Side-chain edits in a minibinder for a Jannaschia pyrophosphokinase

The target is 2-amino-4-hydroxy-6-hydroxymethyldihydropteridine pyrophosphokinase from Jannaschia.

Target sequence: MTLCLIALGANSGVSFAANARGLAKAARQLPGRIGAISRIYRTPAWPPGAGPDFANAVALLHCTMAPNILLDRLHGIEARHGRVRERRWVARTLDLDLLDWHGTVRPDVPTVRHWMTLPPAVQASIAPDQLILPHPRLQDRAFVLIPLCDVAPDWRHPLTGRTARAMLMALSGAERGQITAIGPVHGVVNIKRR

Starting binder sequence: MKEKLLELLKNFFVSEEIREDIADLFIELYEETKGLSRQERLHIFGQQMFLFAKEKIGKYFGMSQYEAQKIAFQIYEVLEQ

Every structure here is a prediction, and every effect on binding is computed from the modelled interface rather than measured.

What happens when the binder's glutamine 48, in helix 3, is changed to leucine? The calculation strongly disfavors this mutant. Gln48 lies against the target's Trp89 and hydrogen bonds to its backbone. Leucine keeps the packing but has no polar group for the bond, a likely reason for the drop.

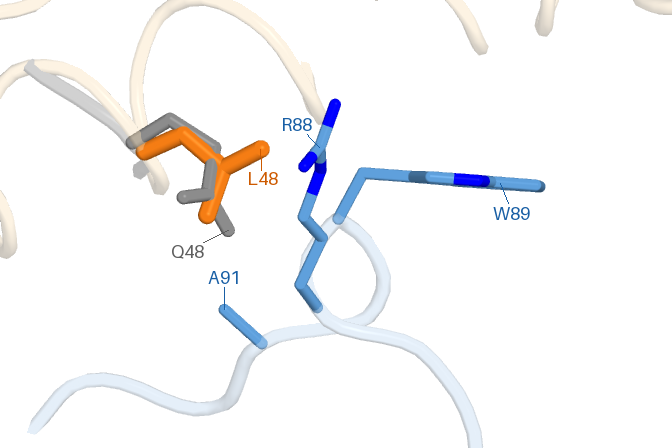
Glutamine 48 to leucine near Trp89, with the old side chain gray, the new one orange and target residues blue. Here and below, any dashes link polar atoms that lie close in one sampled model; the text goes by what most predictions agree on, which may be fewer bonds.

What about its neighbor, glutamine 47 to alanine? This edit is favored and enters the parent sequence, the best design so far. Alanine gives up hydrogen bonds to the backbone of the target's Asn11 and Ala91, keeping only a contact with Ala91. The binder's His43 now rests on Asn11, so a smaller side chain may let the helix settle better.

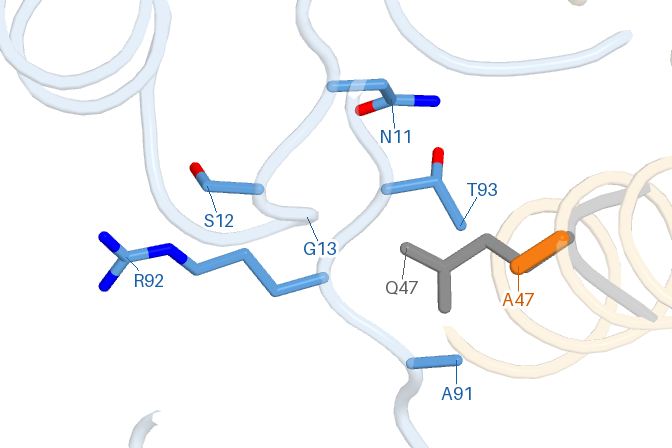
Glutamine 47 to alanine, with target Asn11, Ala91 and Thr93.

How does threonine 33 to isoleucine fare in helix 2? The calculation favors it, and it is carried forward. Isoleucine only grazes the target's Trp89, where threonine packed, so local contacts do not explain the gain. Elsewhere, the binder's Arg38 picks up a hydrogen bond to the backbone of target Gly49.

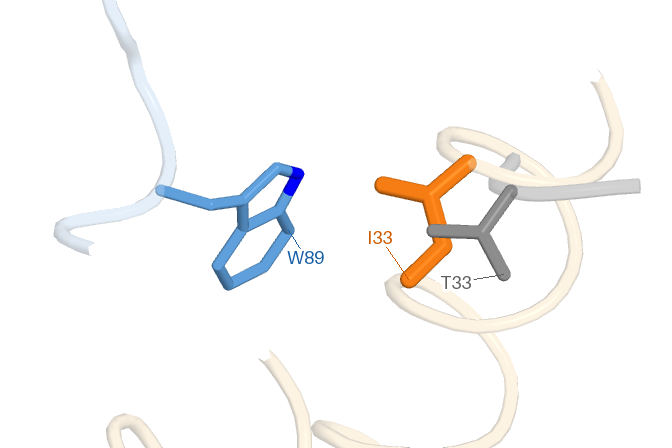
Threonine 33 to isoleucine beside target Trp89.

What does phenylalanine 13 to threonine do in the binder's first loop? It is disfavored. The ring rests on the target's Ala124, whereas the shorter threonine just brushes Ser125. The binder also loses the Arg38 bond and His43's contacts with target Asn11 and Pro52, so the cost may not be purely local.

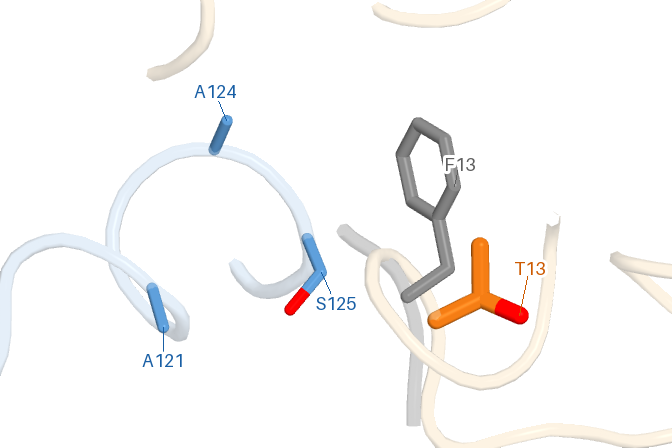
Phenylalanine 13 to threonine, with target Ala124 and Ser125.

And glutamate 28 to methionine, in helix 2? The calculation comes out against it. Both side chains lie on the target's Trp89, but only glutamate can form the salt bridge with Arg88 next door. The negative charge appears to matter.

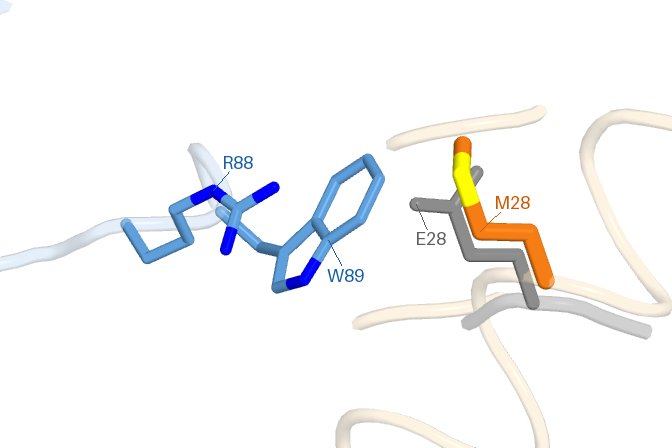
Glutamate 28 to methionine facing target Arg88 and Trp89.

A turn earlier, what comes of leucine 25 to phenylalanine? The calculation is indifferent, and the parent sequence stands. Leucine touches the target's Trp89, while phenylalanine finds no lasting contact. This part of the packing around Trp89 seems dispensable.

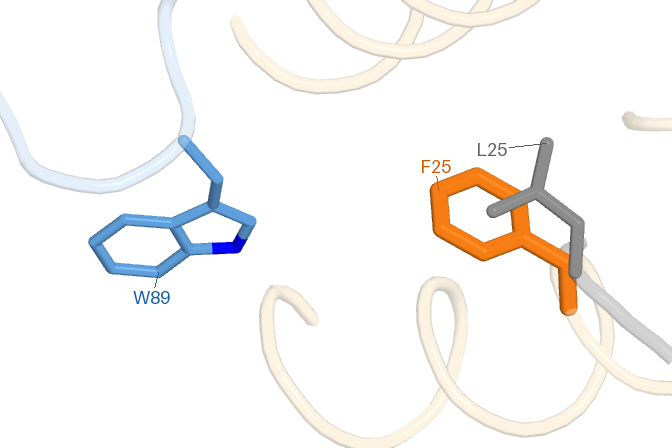
Leucine 25 to phenylalanine near target Trp89.

How does helix 3 respond to phenylalanine 50 to tryptophan? The mutant is heavily disfavored. Tryptophan keeps phenylalanine's contacts with the target's Thr93 and Asp95 and adds Leu94, but the binder's Arg38 and His43 lose their hydrogen bonds. The larger ring may nudge the helix out of position against this strand.

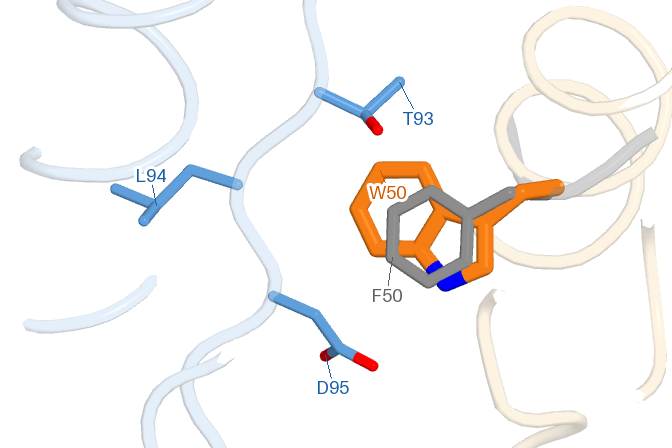
Phenylalanine 50 to tryptophan against target Thr93, Leu94 and Asp95.

What is the effect of tyrosine 60 to lysine, in the loop after helix 3? The calculation disfavors it. Tyrosine spreads across the target's Leu71 and the loop from Pro128 to Leu131. Lysine reaches only Gln130, suggesting that a thin, flexible chain is a poor substitute for a flat ring.

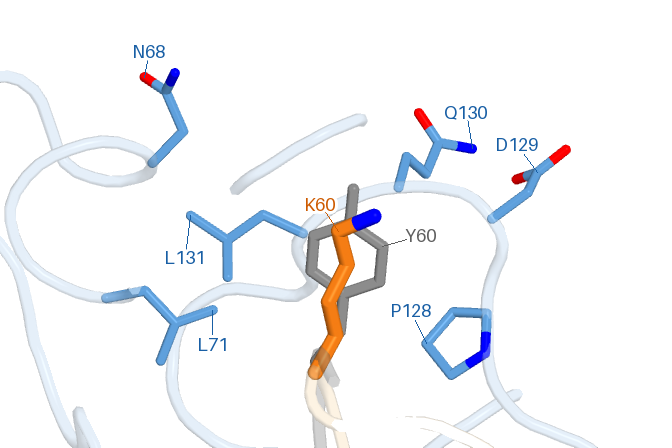
Tyrosine 60 to lysine, with target Leu71 and Pro128 to Leu131.

What follows from isoleucine 57 to lysine, at the end of helix 3? It is strongly disfavored. Lysine retains isoleucine's contact with the target's Ala124, adds Ala127 and hydrogen bonds to the backbone of Gln123. Those gains may not repay the cost of placing a charge on a largely nonpolar patch.

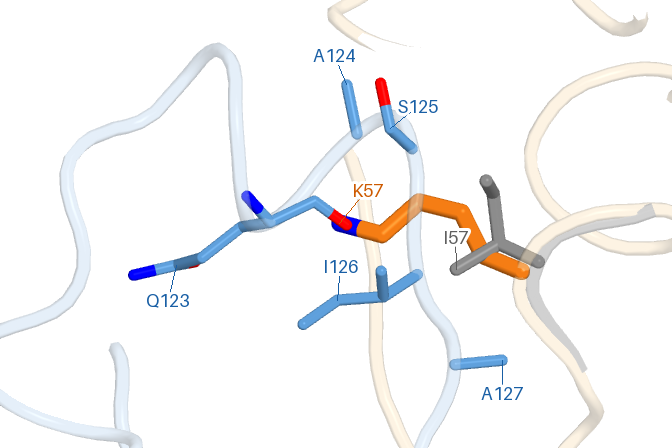
Isoleucine 57 to lysine along target Gln123 to Ala127.

Back in the first loop, what about serine 15 to asparagine? The computed outcome is essentially unchanged, and the edit is not kept. Ser15 makes a backbone hydrogen bond to the target's Ser125, while asparagine has no stable partner. That bond apparently contributes little.

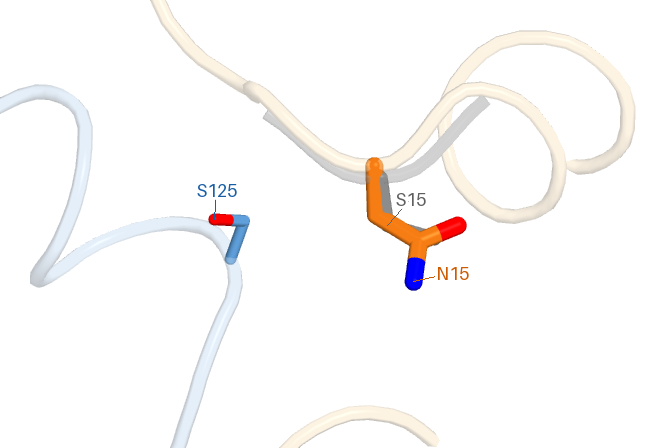
Serine 15 to asparagine near target Ser125.

How does isoleucine 57 to phenylalanine compare? Favored by the calculation, it joins the parent sequence. Where isoleucine touched only the target's Ala124, the ring also covers Ser125 and Ile126. Taken with the lysine mutant, this suggests that the patch suits a broad, uncharged side chain.

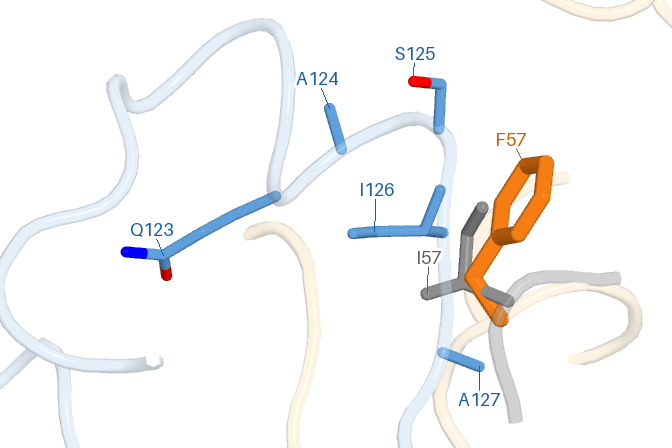
Isoleucine 57 to phenylalanine, with target Ala124, Ser125 and Ile126.

What happens with lysine 54 to leucine, also in helix 3? The calculation disfavors it by a wide margin. Lysine forms a salt bridge with the target's Glu78, and leucine makes no persistent contact. With Asp95 also nearby, this acidic spot probably calls for a positive charge.

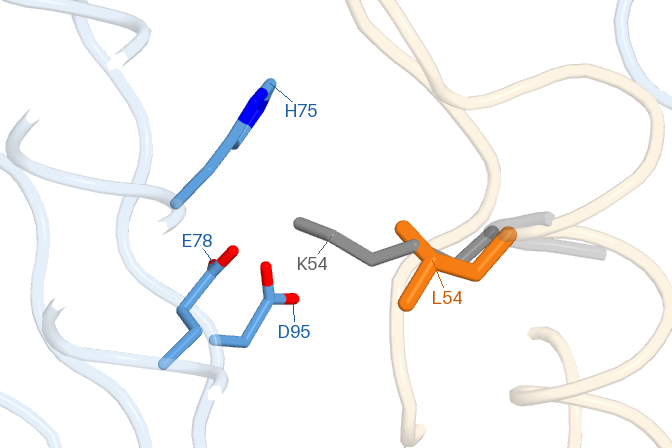
Lysine 54 to leucine near target Glu78 and Asp95.

Returning to the loop after helix 3, how does tyrosine 60 to leucine do? This mutant is sharply disfavored. Of the target stretch from Pro128 to Leu131 that tyrosine covers, leucine touches only Leu131. Being hydrophobic does not seem to be enough without the ring's reach.

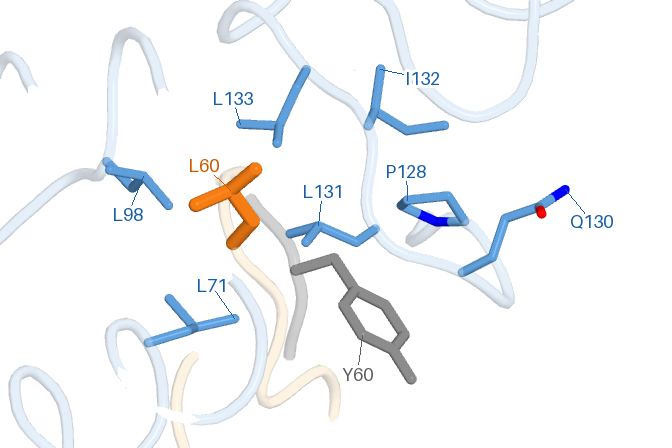
Tyrosine 60 to leucine, with target Pro128, Gln130 and Leu131.

In helix 4, what does glutamine 69 to arginine bring? The calculation weighs heavily against it. Arginine preserves glutamine's bond to the backbone of target Ala50 and its packing on Phe54, leaves Gly51, and adds packing and a hydrogen bond at Trp46. However, the binder's Tyr66 loses contact with target Thr43 and Ala45, so the longer side chain may disturb its neighbors.

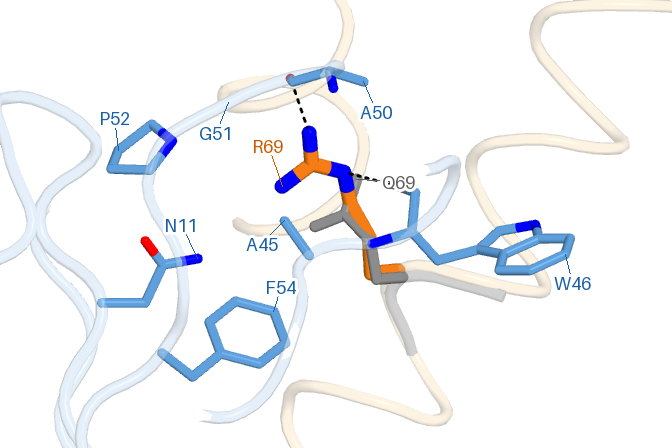
Glutamine 69 to arginine among target Trp46, Ala50, Gly51 and Phe54.

What if position 47 is edited again, alanine 47 to isoleucine? The result is strongly disfavored. Alanine lightly touches the target's Ala91 and Thr93, whereas isoleucine presses on Ser12, and the binder's His43 loses its hold on target Asn11. Since alanine also outperforms glutamine, space here is probably tight.

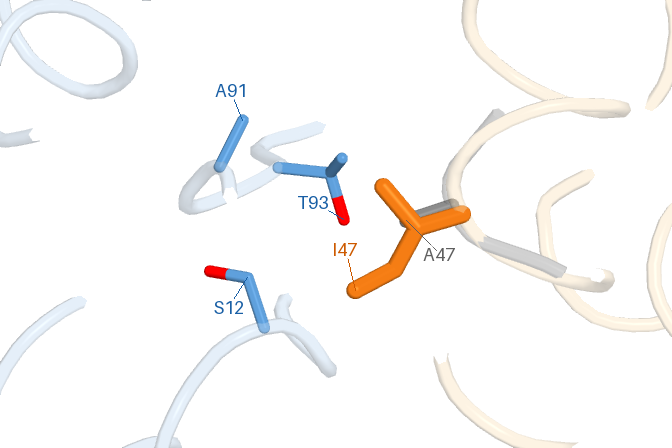
Alanine 47 to isoleucine, with target Ser12, Ala91 and Thr93.

How about glutamine 65 to methionine, early in helix 4? It is disfavored. Glutamine hydrogen bonds to the backbone of the target's Ala10 and to both the backbone and side chain of Thr93. Methionine packs more widely in the same site but makes none of these bonds, likely leaving polar target groups without a partner.

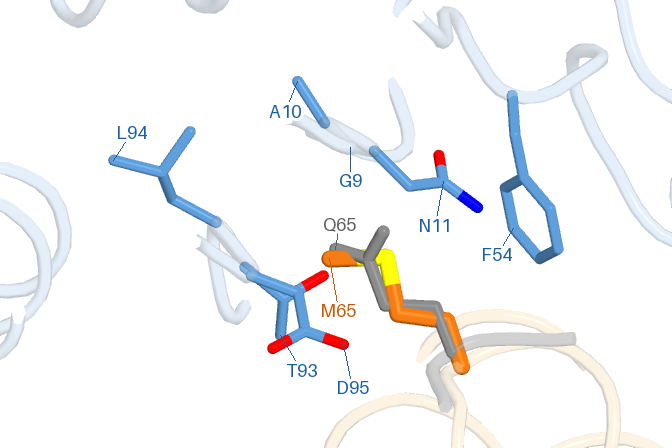
Glutamine 65 to methionine among target Ala10, Phe54, Thr93 and Asp95.

What comes of leucine 42 to alanine, in helix 3? The calculation disfavors the edit. Leucine sits against the target's Ala50, which alanine scarcely reaches, and the binder's Arg38 loses its bond to target Gly49. Leucine's bulk may help steady this target loop.

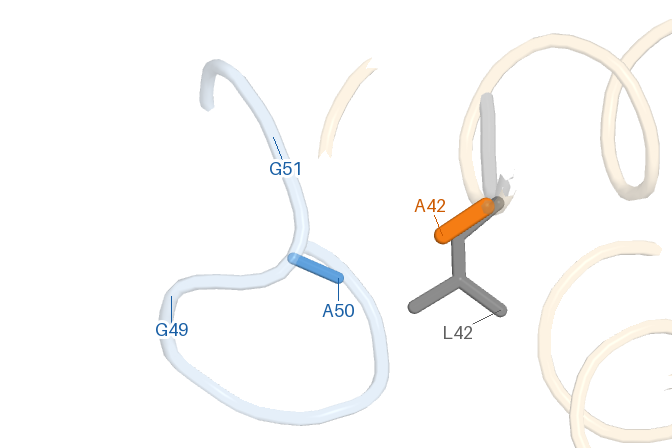
Leucine 42 to alanine beside target Gly49, Ala50 and Gly51.

And tyrosine 60 to glutamate? The mutant is disfavored by the calculation. Glutamate touches the target's Leu71 and Leu131 but lets go of Pro128, Asp129 and Gln130. Positive, negative and aliphatic replacements all fall short, which points to lost coverage by the ring as the shared cause.

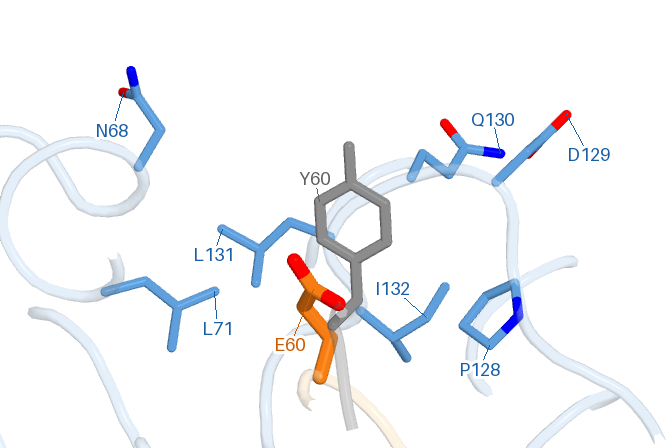
Tyrosine 60 to glutamate, with target Leu71 and Pro128 to Leu131.

The best design overall carries glutamine 47 to alanine, threonine 33 to isoleucine and isoleucine 57 to phenylalanine. The calculation favors it greatly over the start, and its interface is predicted with confidence.

Final binder sequence: MKEKLLELLKNFFVSEEIREDIADLFIELYEEIKGLSRQERLHIFGAQMFLFAKEKFGKYFGMSQYEAQKIAFQIYEVLEQ

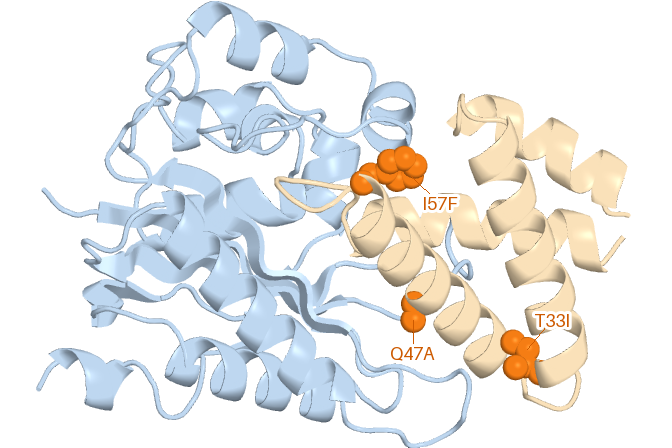
The final complex, with the target pale blue, the binder pale orange and the changed side chains as orange spheres.

For this target, the predictions favor aromatic rings at binder positions 13, 57 and 60, covering the target from Ala124 to Leu131. They favor complementary charges, with Glu28 facing target Arg88 and Lys54 facing target Glu78, and glutamines at 48 and 65 to hydrogen bond with the target's backbone. Position 47 does best small, 42 with leucine's bulk and 33 with isoleucine, while 15 and 25 tolerate the edits tried. In the final model, the binder's Phe61, Tyr66 and Glu67 also contact the target, though none was varied.

The predictions argue against a charge at 57, extra bulk at 47, 50 or 69, and nonpolar replacements for the polar anchors. Many disfavored mutants also lose the hydrogen bonds made by the binder's Arg38 and His43, often far from the edit, so a new local contact is worth weighing against the fit of the whole interface.